Substitutions in a minibinder against a bacterial DUF1874 protein

The target is a bacterial DUF1874 domain-containing protein, and the sequence used may be one domain of it.

Target sequence: MTIYISNAFSLSMVPERAIIRTRPVNLPAIARKLGNPVSIVGHADTAAVFSAILGIPIANNRVSISLIPTDTLYVGQLTGGRLPEGATSLPEGFEIRWILVTIEEGK

Starting binder, 82 residues: DDDEYVIEVFRRRVDDDELNPSFYIYSAYVHRKNRDGGPRVKYFRFVVPANDNDDGPRLLEDDDDDDDDALLFLFLLFNDDQ

Predicted starting complex, target first:
Amino acid sequence: MTIYISNAFSLSMVPERAIIRTRPVNLPAIARKLGNPVSIVGHADTAAVFSAILGIPIANNRVSISLIPTDTLYVGQLTGGRLPEGATSLPEGFEIRWILVTIEEGK
Amino acid sequence: DDDEYVIEVFRRRVDDDELNPSFYIYSAYVHRKNRDGGPRVKYFRFVVPANDNDDGPRLLEDDDDDDDDALLFLFLLFNDDQ
Repeated sequence: MTIYISNAFSLSMVPERAIIRTRPVNLPAIARKLGNPVSIVGHADTAAVFSAILGIPIANNRVSISLIPTDTLYVGQLTGGRLPEGATSLPEGFEIRWILVTIEEGK
Repeated sequence: DDDEYVIEVFRRRVDDDELNPSFYIYSAYVHRKNRDGGPRVKYFRFVVPANDNDDGPRLLEDDDDDDDDALLFLFLLFNDDQ
């Protein structure tokens, strides 16, 4: 059982037949209680912004994963534009939607 | 949007040949709950290149439902913009 934090979700993360459940979550409110989540955030600027917002270290760690039913994925979906180069905090006019993703095997 | 989604997805890989790169065919049923008093289901079929150099997903068919939030969810599924 692994808890992941990412900036994106991809269908390549799930089995060929899958049930994907998503719901909004207040991740900043619970981030310090997650233990040792694994970052799969693929850009340094995004990782720095996530770290600042969540109050826990989020590494820049571009890896491919395959989710299993015991895993949890938290996705931070950035809106408002492209982060300025070297950003370490969320600029005004930008938002992040935090989404909880879990999967089940499909039929 | 802030709704809960349940997505039933089926994926099939089509291997490359000498003229065409590999791709995946996805069939997806997107179930959206607790919006406007009831659940809605929207169906999509789309193609995704199997390698990292190609264009993003290309819609092959959908049902005639005008559920914009289901389309937004598809952008989430394939959004790699940082």

The site comprises a target strand, Arg17 to Pro24, and the neighboring surface around Phe9 and Leu11. The binder's first strand pairs with that strand, while its helix and other strands gather around Leu11. All structures and outcomes here are model predictions, and experiments might show otherwise. Each step modifies the incumbent, the best design so far, and substitutions always name binder residues.

1. Glu8Tyr + Leu76Ser. Glu8, in the first strand, grazes target Ala18 and Ile19, and helical Leu76 grazes target Phe9 and Gln77. Versus the starting design, the variant is probably the stronger binder, and it becomes the incumbent. Tyr8 rests against target Ile19, Ser76 only brushes target Gln77, and the backbone of binder Gln82 gains a hydrogen bond to target Thr46. An aromatic ring plausibly covers isoleucine better than a carboxylate does, though neither substitution is tested alone.

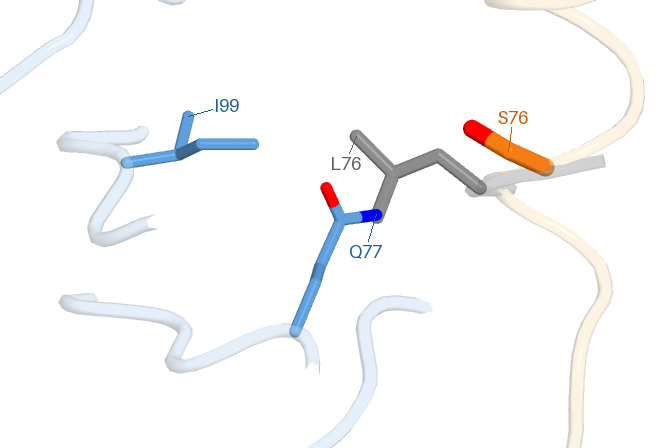
Leu76Ser near target Gln77 and Ile99, with the old side chain gray, the new one orange and target residues blue. Here and below, any dashes link polar atoms that lie close in one sampled model; a bond that most other predictions lack is treated as absent in the text.

2. Tyr5Met + Phe73Tyr + Asp81Leu. Tyr5 pairs its backbone with target Thr22, helical Phe73 touches the same residue, and loop residue Asp81 forms a salt bridge with target Arg62. As a result of these substitutions, predicted affinity is lost, and the incumbent stays. Met5 keeps the pairing, and Tyr73 hydrogen-bonds to target Thr22 and touches Ile99. Leu81 finds no steady partner, and binder Gln82 loses its bond. These losses may outweigh the gains, which include a salt bridge from binder Glu4 to target Arg21.

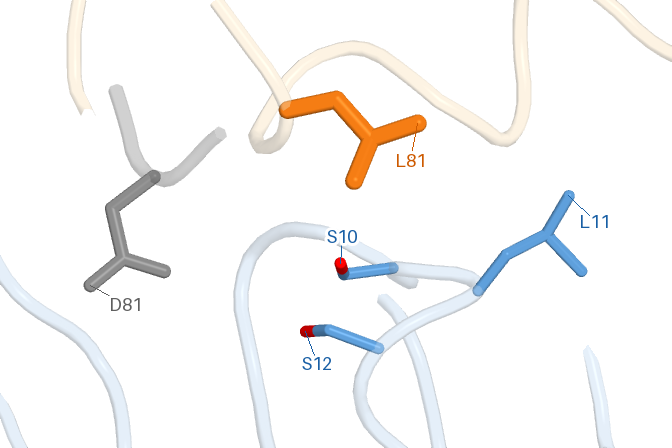
Asp81Leu with target Ser10, Leu11 and Ser12, the old binder laid onto the new pose.

3. Val9Leu + Phe10Gln + Leu77Gln. Val9 contacts target Ala18 and Ile20, Phe10 lies against target Arg17, and helical Leu77 touches target Phe9. Per the model, the trio probably enhances recognition of the target, and all three carry forward. Leu9 and Gln10 largely preserve the strand contacts. Binder Gln77 hydrogen-bonds to target Ser10 and the Leu11 backbone, and its own backbone pairs with target Phe9. Binder Phe73 reaches target Ile99, while the Gln82 bond disappears. Satisfying the target loop's polar groups is a plausible benefit, but the credit cannot be divided.

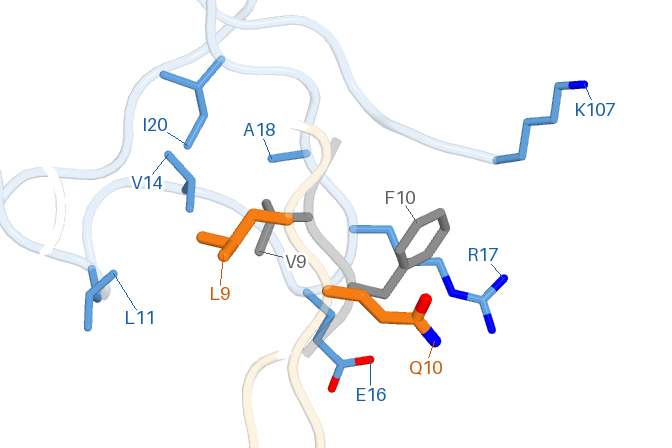
Val9Leu + Phe10Gln with target residues including Arg17, Ala18 and Ile20.

4. Ile7Phe. Ile7 pairs its backbone with target Ile20. If this substitution is made, the binder is expected to bind about equally well, so Ile7 stays. Phe7 keeps the pairing and adds contact with target Ile20 and Thr22. The backbone bond, available to either residue, may be what matters here.

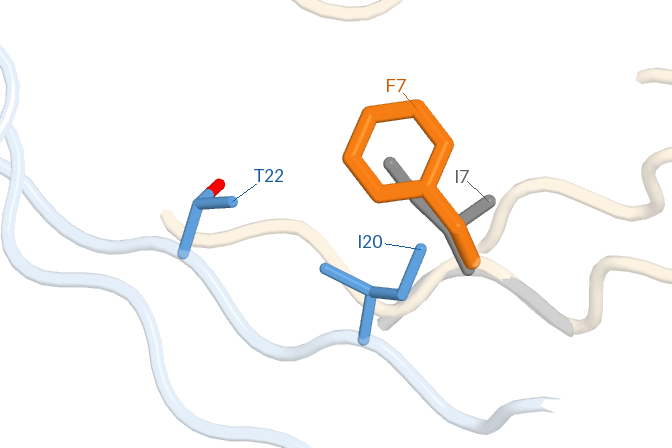
Ile7Phe beside target Ile20 and Thr22.

5. Leu74His. Helical Leu74 sits against target Leu11. The predicted outcome is a loss of binding, and the substitution is dropped. His74 merely skims target Thr22, and binder Phe73 loses its contact with that residue. A polar ring seems a poor replacement for leucine on this hydrophobic surface.

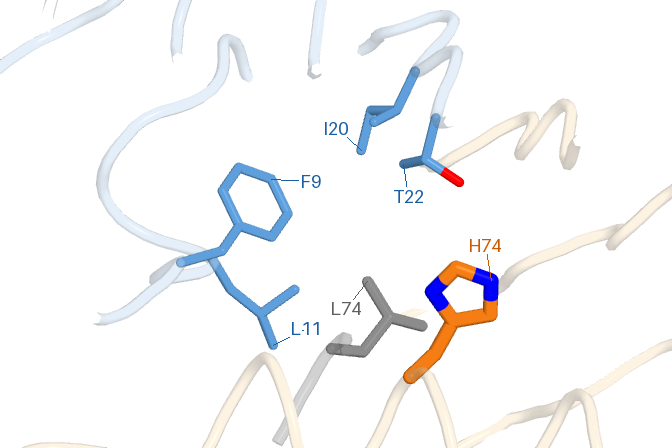
Leu74His among target Phe9, Leu11, Ile20 and Thr22.

6. Arg11Glu + Phe73Tyr. Binder Arg11 hydrogen-bonds to the backbone of target Leu11 and Val14 and pairs with Glu16. Phe73 now nestles among target Phe9, Ile20, Thr22, Ile99 and Val101. In the model, the variant looks like a far worse binder than the incumbent and is set aside. Its placement is too uncertain to read contacts. Glutamate cannot donate arginine's hydrogen bonds and may repel target Glu16, while the tyrosine hydroxyl may also cost something.

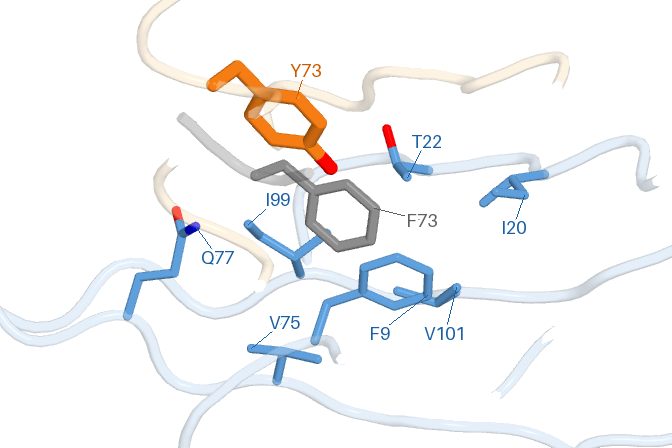
Phe73Tyr with target residues including Phe9, Ile20 and Ile99, the variant laid onto the earlier pose.

7. Phe46Pro. Phe46, in the binder's third strand, leans on target Leu11. Versus the incumbent, this variant is probably a much weaker binder and is discarded. No reliable complex emerges. Proline removes both the aromatic ring and a backbone hydrogen-bond donor, so it may damage the binder's sheet as well as the contact.

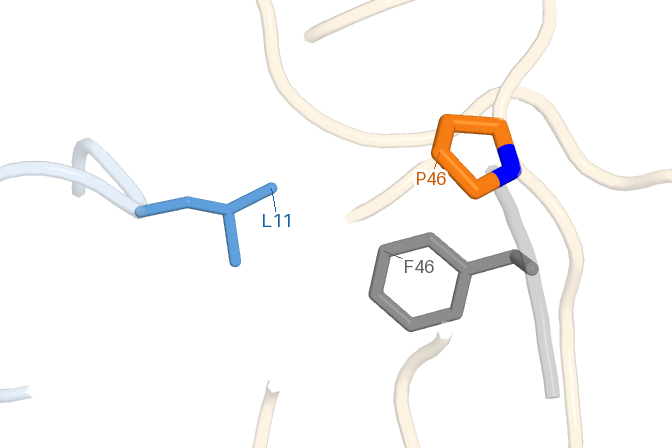
Phe46Pro near target Leu11, the variant laid onto the earlier pose.

8. Phe46Met + Gln77Thr. Phe46 covers target Leu11, and binder Gln77 hydrogen-bonds along target Phe9 to Leu11. As a result of the pair, computed affinity falls, and the incumbent stands. Met46 only grazes target Leu11, and Thr77 gives up the hydrogen bonds for faint contact with target Ala8. Threonine is probably too short to replace glutamine, though either substitution could explain the decline.

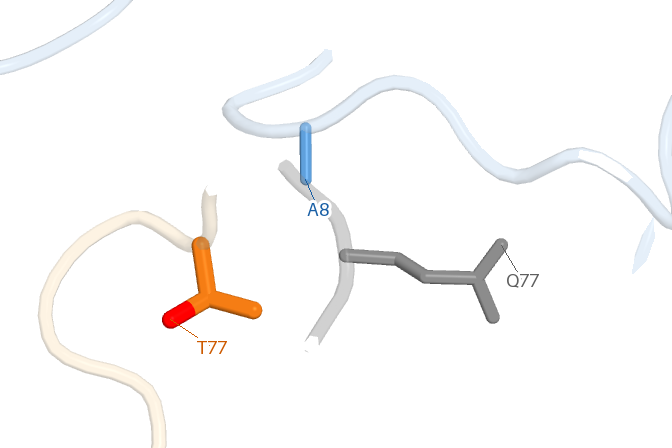
Gln77Thr near target Ala8, the old binder laid onto the new pose.

9. Arg11Thr + Phe78Leu. Binder Arg11 reaches the backbone of target Leu11 and Val14, and helical Phe78 touches target Leu11. Per the model, the pair probably impairs recognition severely, and neither is kept. Thr11 bonds to the backbone of target Glu16 but no longer reaches Leu11 or Val14, and Leu78 just brushes target Phe9. Both smaller side chains leave target Leu11, which may explain the large loss.

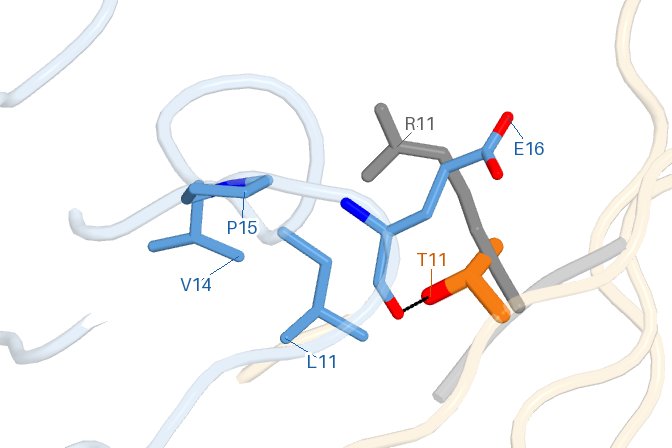
Arg11Thr with target Leu11, Val14, Pro15 and Glu16.

10. Arg11Trp. The same arginine, bonded to target Leu11, Val14 and Glu16, now changes alone. With this substitution, the binder is expected to bind worse, so Arg11 remains. Trp11 hydrogen-bonds to the backbone of target Val14 and Pro15 and keeps the Glu16 pairing, but the Leu11 bond is gone, and binder Phe73 leaves target Ile99. Bulk apparently cannot replace arginine's charge and flexible reach.

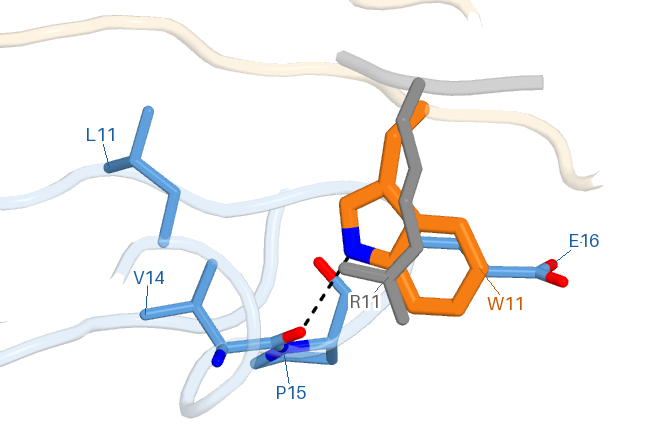
Arg11Trp with target Leu11, Val14, Pro15 and Glu16.

11. Leu74Tyr. Leu74 contacts target Leu11 from the helix. The computed outcome is a loss of binding, and the incumbent is unchanged. Tyr74 still touches target Leu11, so the contacts do not explain the result. Together with step 5, it suggests that a compact aliphatic side chain fits better than a polar ring.

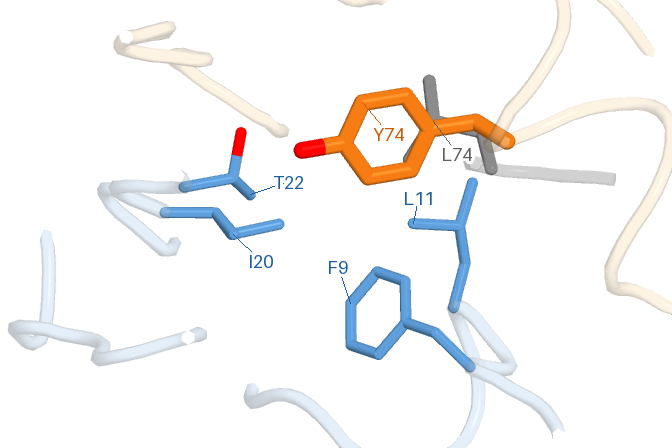
Leu74Tyr among target Phe9, Leu11, Ile20 and Thr22.

12. Arg11Val + Val48Met. Binder Arg11 bonds to the target loop's backbone, while Val48, in the third strand, has slight contact with target Leu11. The modelled variant looks like a far worse binder than the incumbent and is dropped. The model cannot place it with confidence. Valine's side chain offers no hydrogen bonds, a likely cost, but the share due to Met48 is unknown.

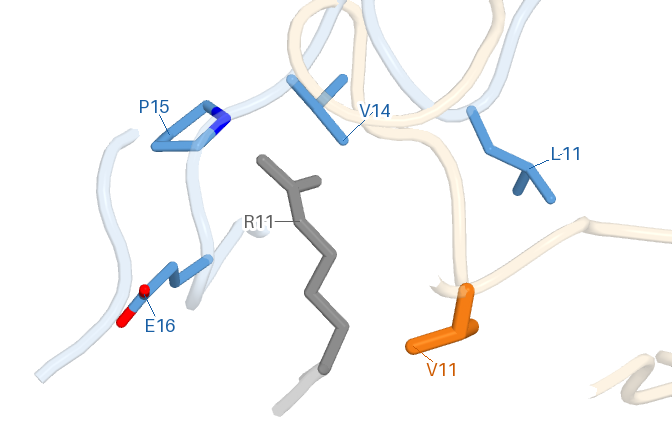
Arg11Val with target Leu11, Val14, Pro15 and Glu16, the variant laid onto the earlier pose.

13. Val6Ile + Ser27Glu + Gly38Pro. Val6 lies against target Arg21, while Ser27 in the second strand and Gly38 in a loop have no lasting target contact. Versus the incumbent, the variant is probably much the weaker binder, and none of the three is retained. There is no trustworthy pose to explain this. The new charge or the rigid proline might disturb the binder's own fold.

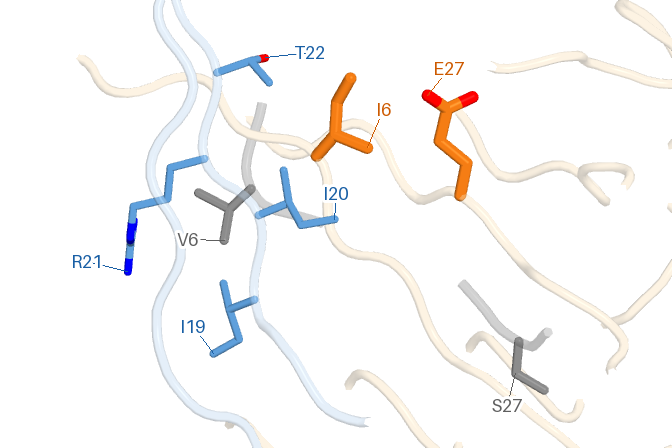
Val6Ile + Ser27Glu with target Ile19, Ile20, Arg21 and Thr22.

14. Asp3Phe + Ser76Ile. Loop residue Asp3 skims target Thr22 to Pro24. Ser76 now touches target Ala8 and hydrogen-bonds to the Phe9 backbone. As a result of the pair, predicted affinity drops sharply, and the incumbent holds. Phe3 stays peripheral, Ile76 has no steady contact, and binder Asp2 leaves target Pro24, although binder Glu4 gains a salt bridge with target Arg21. Losing the small, hydrogen-bonding serine is a plausible cause, though it is not isolated.

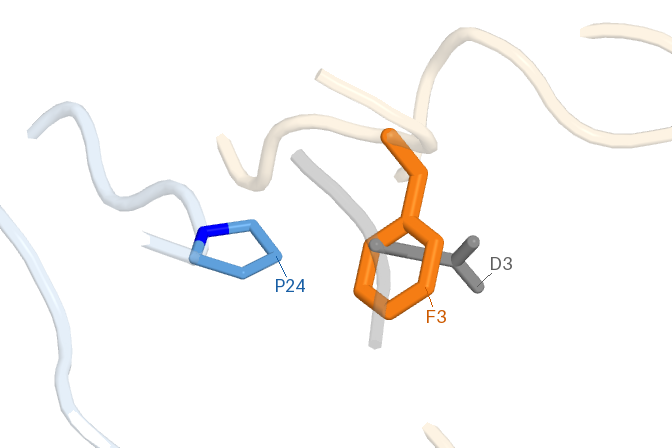
Asp3Phe near target Pro24.

15. Phe73Leu. Phe73 occupies the patch formed by target Phe9, Ile20, Thr22, Ile99 and Val101. Per the model, the substitution probably leaves recognition intact, and Phe73 stays. Leu73 keeps target Phe9 and Thr22 and adds Val75, while giving up the others. A sizeable hydrophobic side chain appears sufficient, even without a ring.

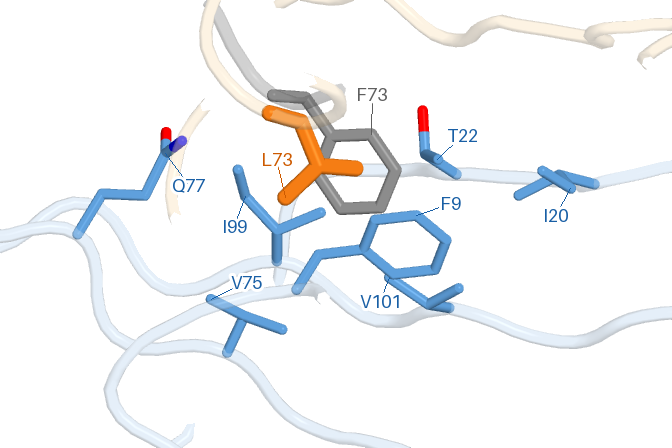
Phe73Leu with target residues including Phe9, Thr22, Val75 and Ile99.

16. Asp69Arg + Phe73Val + Leu74Ala. On the helix, Asp69 forms a salt bridge with target Arg97, Phe73 covers the hydrophobic patch, and Leu74 meets target Leu11. If these substitutions are made, binding is expected to worsen, so they are not adopted. The pose shifts: Arg69 and Ala74 have no stable partners, Val73 only brushes target Gln77, and binder Phe78 leaves target Leu11. Charge reversal and reduced hydrophobic bulk may both loosen the helix's hold.

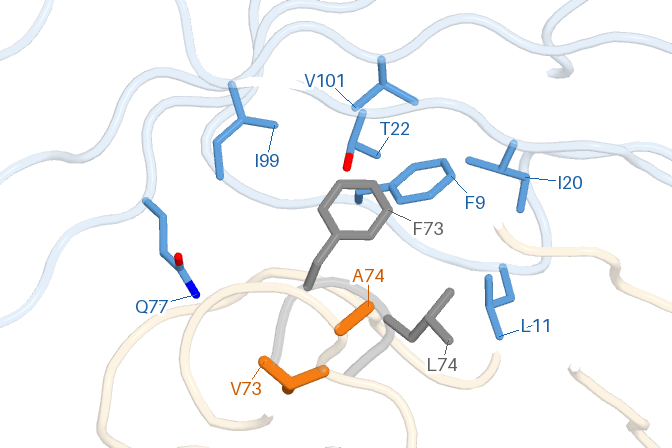
Phe73Val + Leu74Ala with target residues including Phe9, Leu11, Ile20 and Ile99.

17. Asp81Asn. In the incumbent, Asp81 no longer has a steady target contact. The predicted outcome is a gain in binding, and the variant becomes the incumbent. Asn81 touches target Leu78 and hydrogen-bonds to the backbone of target Gly81 and Leu83, while its own backbone bonds to target Thr46. The amide can donate hydrogen bonds, unlike aspartate or the leucine of step 2, which probably helps it settle against this loop.

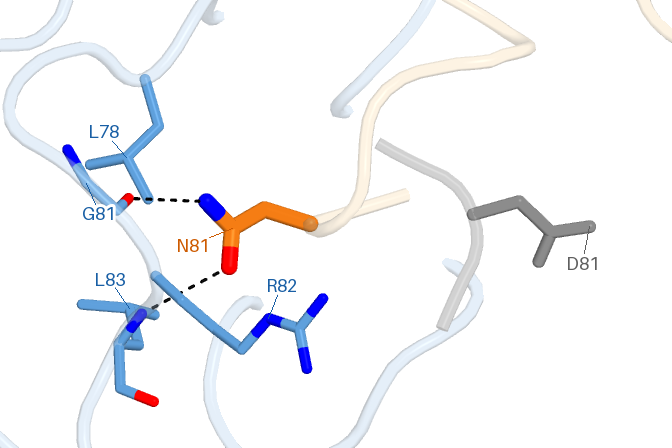
Asp81Asn with target Leu78, Gly81, Arg82 and Leu83, the old binder laid onto the new pose.

The best design overall comes from step 17 and carries Glu8Tyr + Val9Leu + Phe10Gln + Leu76Ser + Leu77Gln + Asp81Asn. It is predicted to bind far better than the starting design, with a confidently modelled interface.

Final binder: DDDEYVIYLQRRRVDDDELNPSFYIYSAYVHRKNRDGGPRVKYFRFVVPANDNDDGPRLLEDDDDDDDDALLFLFSQFNDNQ

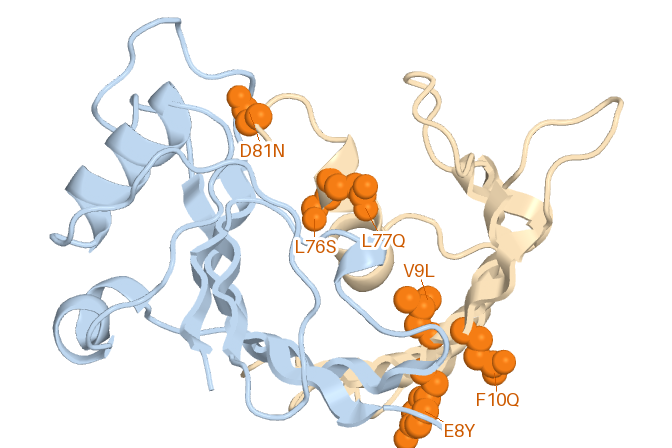
The whole final complex, with the target pale blue, the binder pale orange and side chains that differ from the start as orange spheres.

For this target, the predictions favor a binder strand whose positions 5, 7, 9 and 11 pair with target Thr22, Ile20, Ala18 and Glu16. Position 11 prefers arginine, which reaches the backbone of target Leu11 and Val14. They also favor hydrophobic cover: binder Phe46 and Leu74 against target Leu11, and phenylalanine or leucine at binder position 73 near target Phe9 and Thr22.

Where target backbone is exposed, the favored side chains are neutral and polar. Binder Ser76 and Gln77 serve the target stretch from Ala8 to Leu11, and binder Asn81 serves target Gly81 and Leu83. In the final model, binder Asp69 and Asp80 also form salt bridges with target Arg97 and Arg82.

The predictions argue against replacing binder Arg11, placing proline at 46, or putting histidine or tyrosine at 74. Less certainly, since these changes come in combinations, they disfavor shrinking Gln77, making position 76 bulky and hydrophobic, or trimming the helix's hydrophobic face. Extra contact alone, as with Ile7Phe, need not improve predicted binding.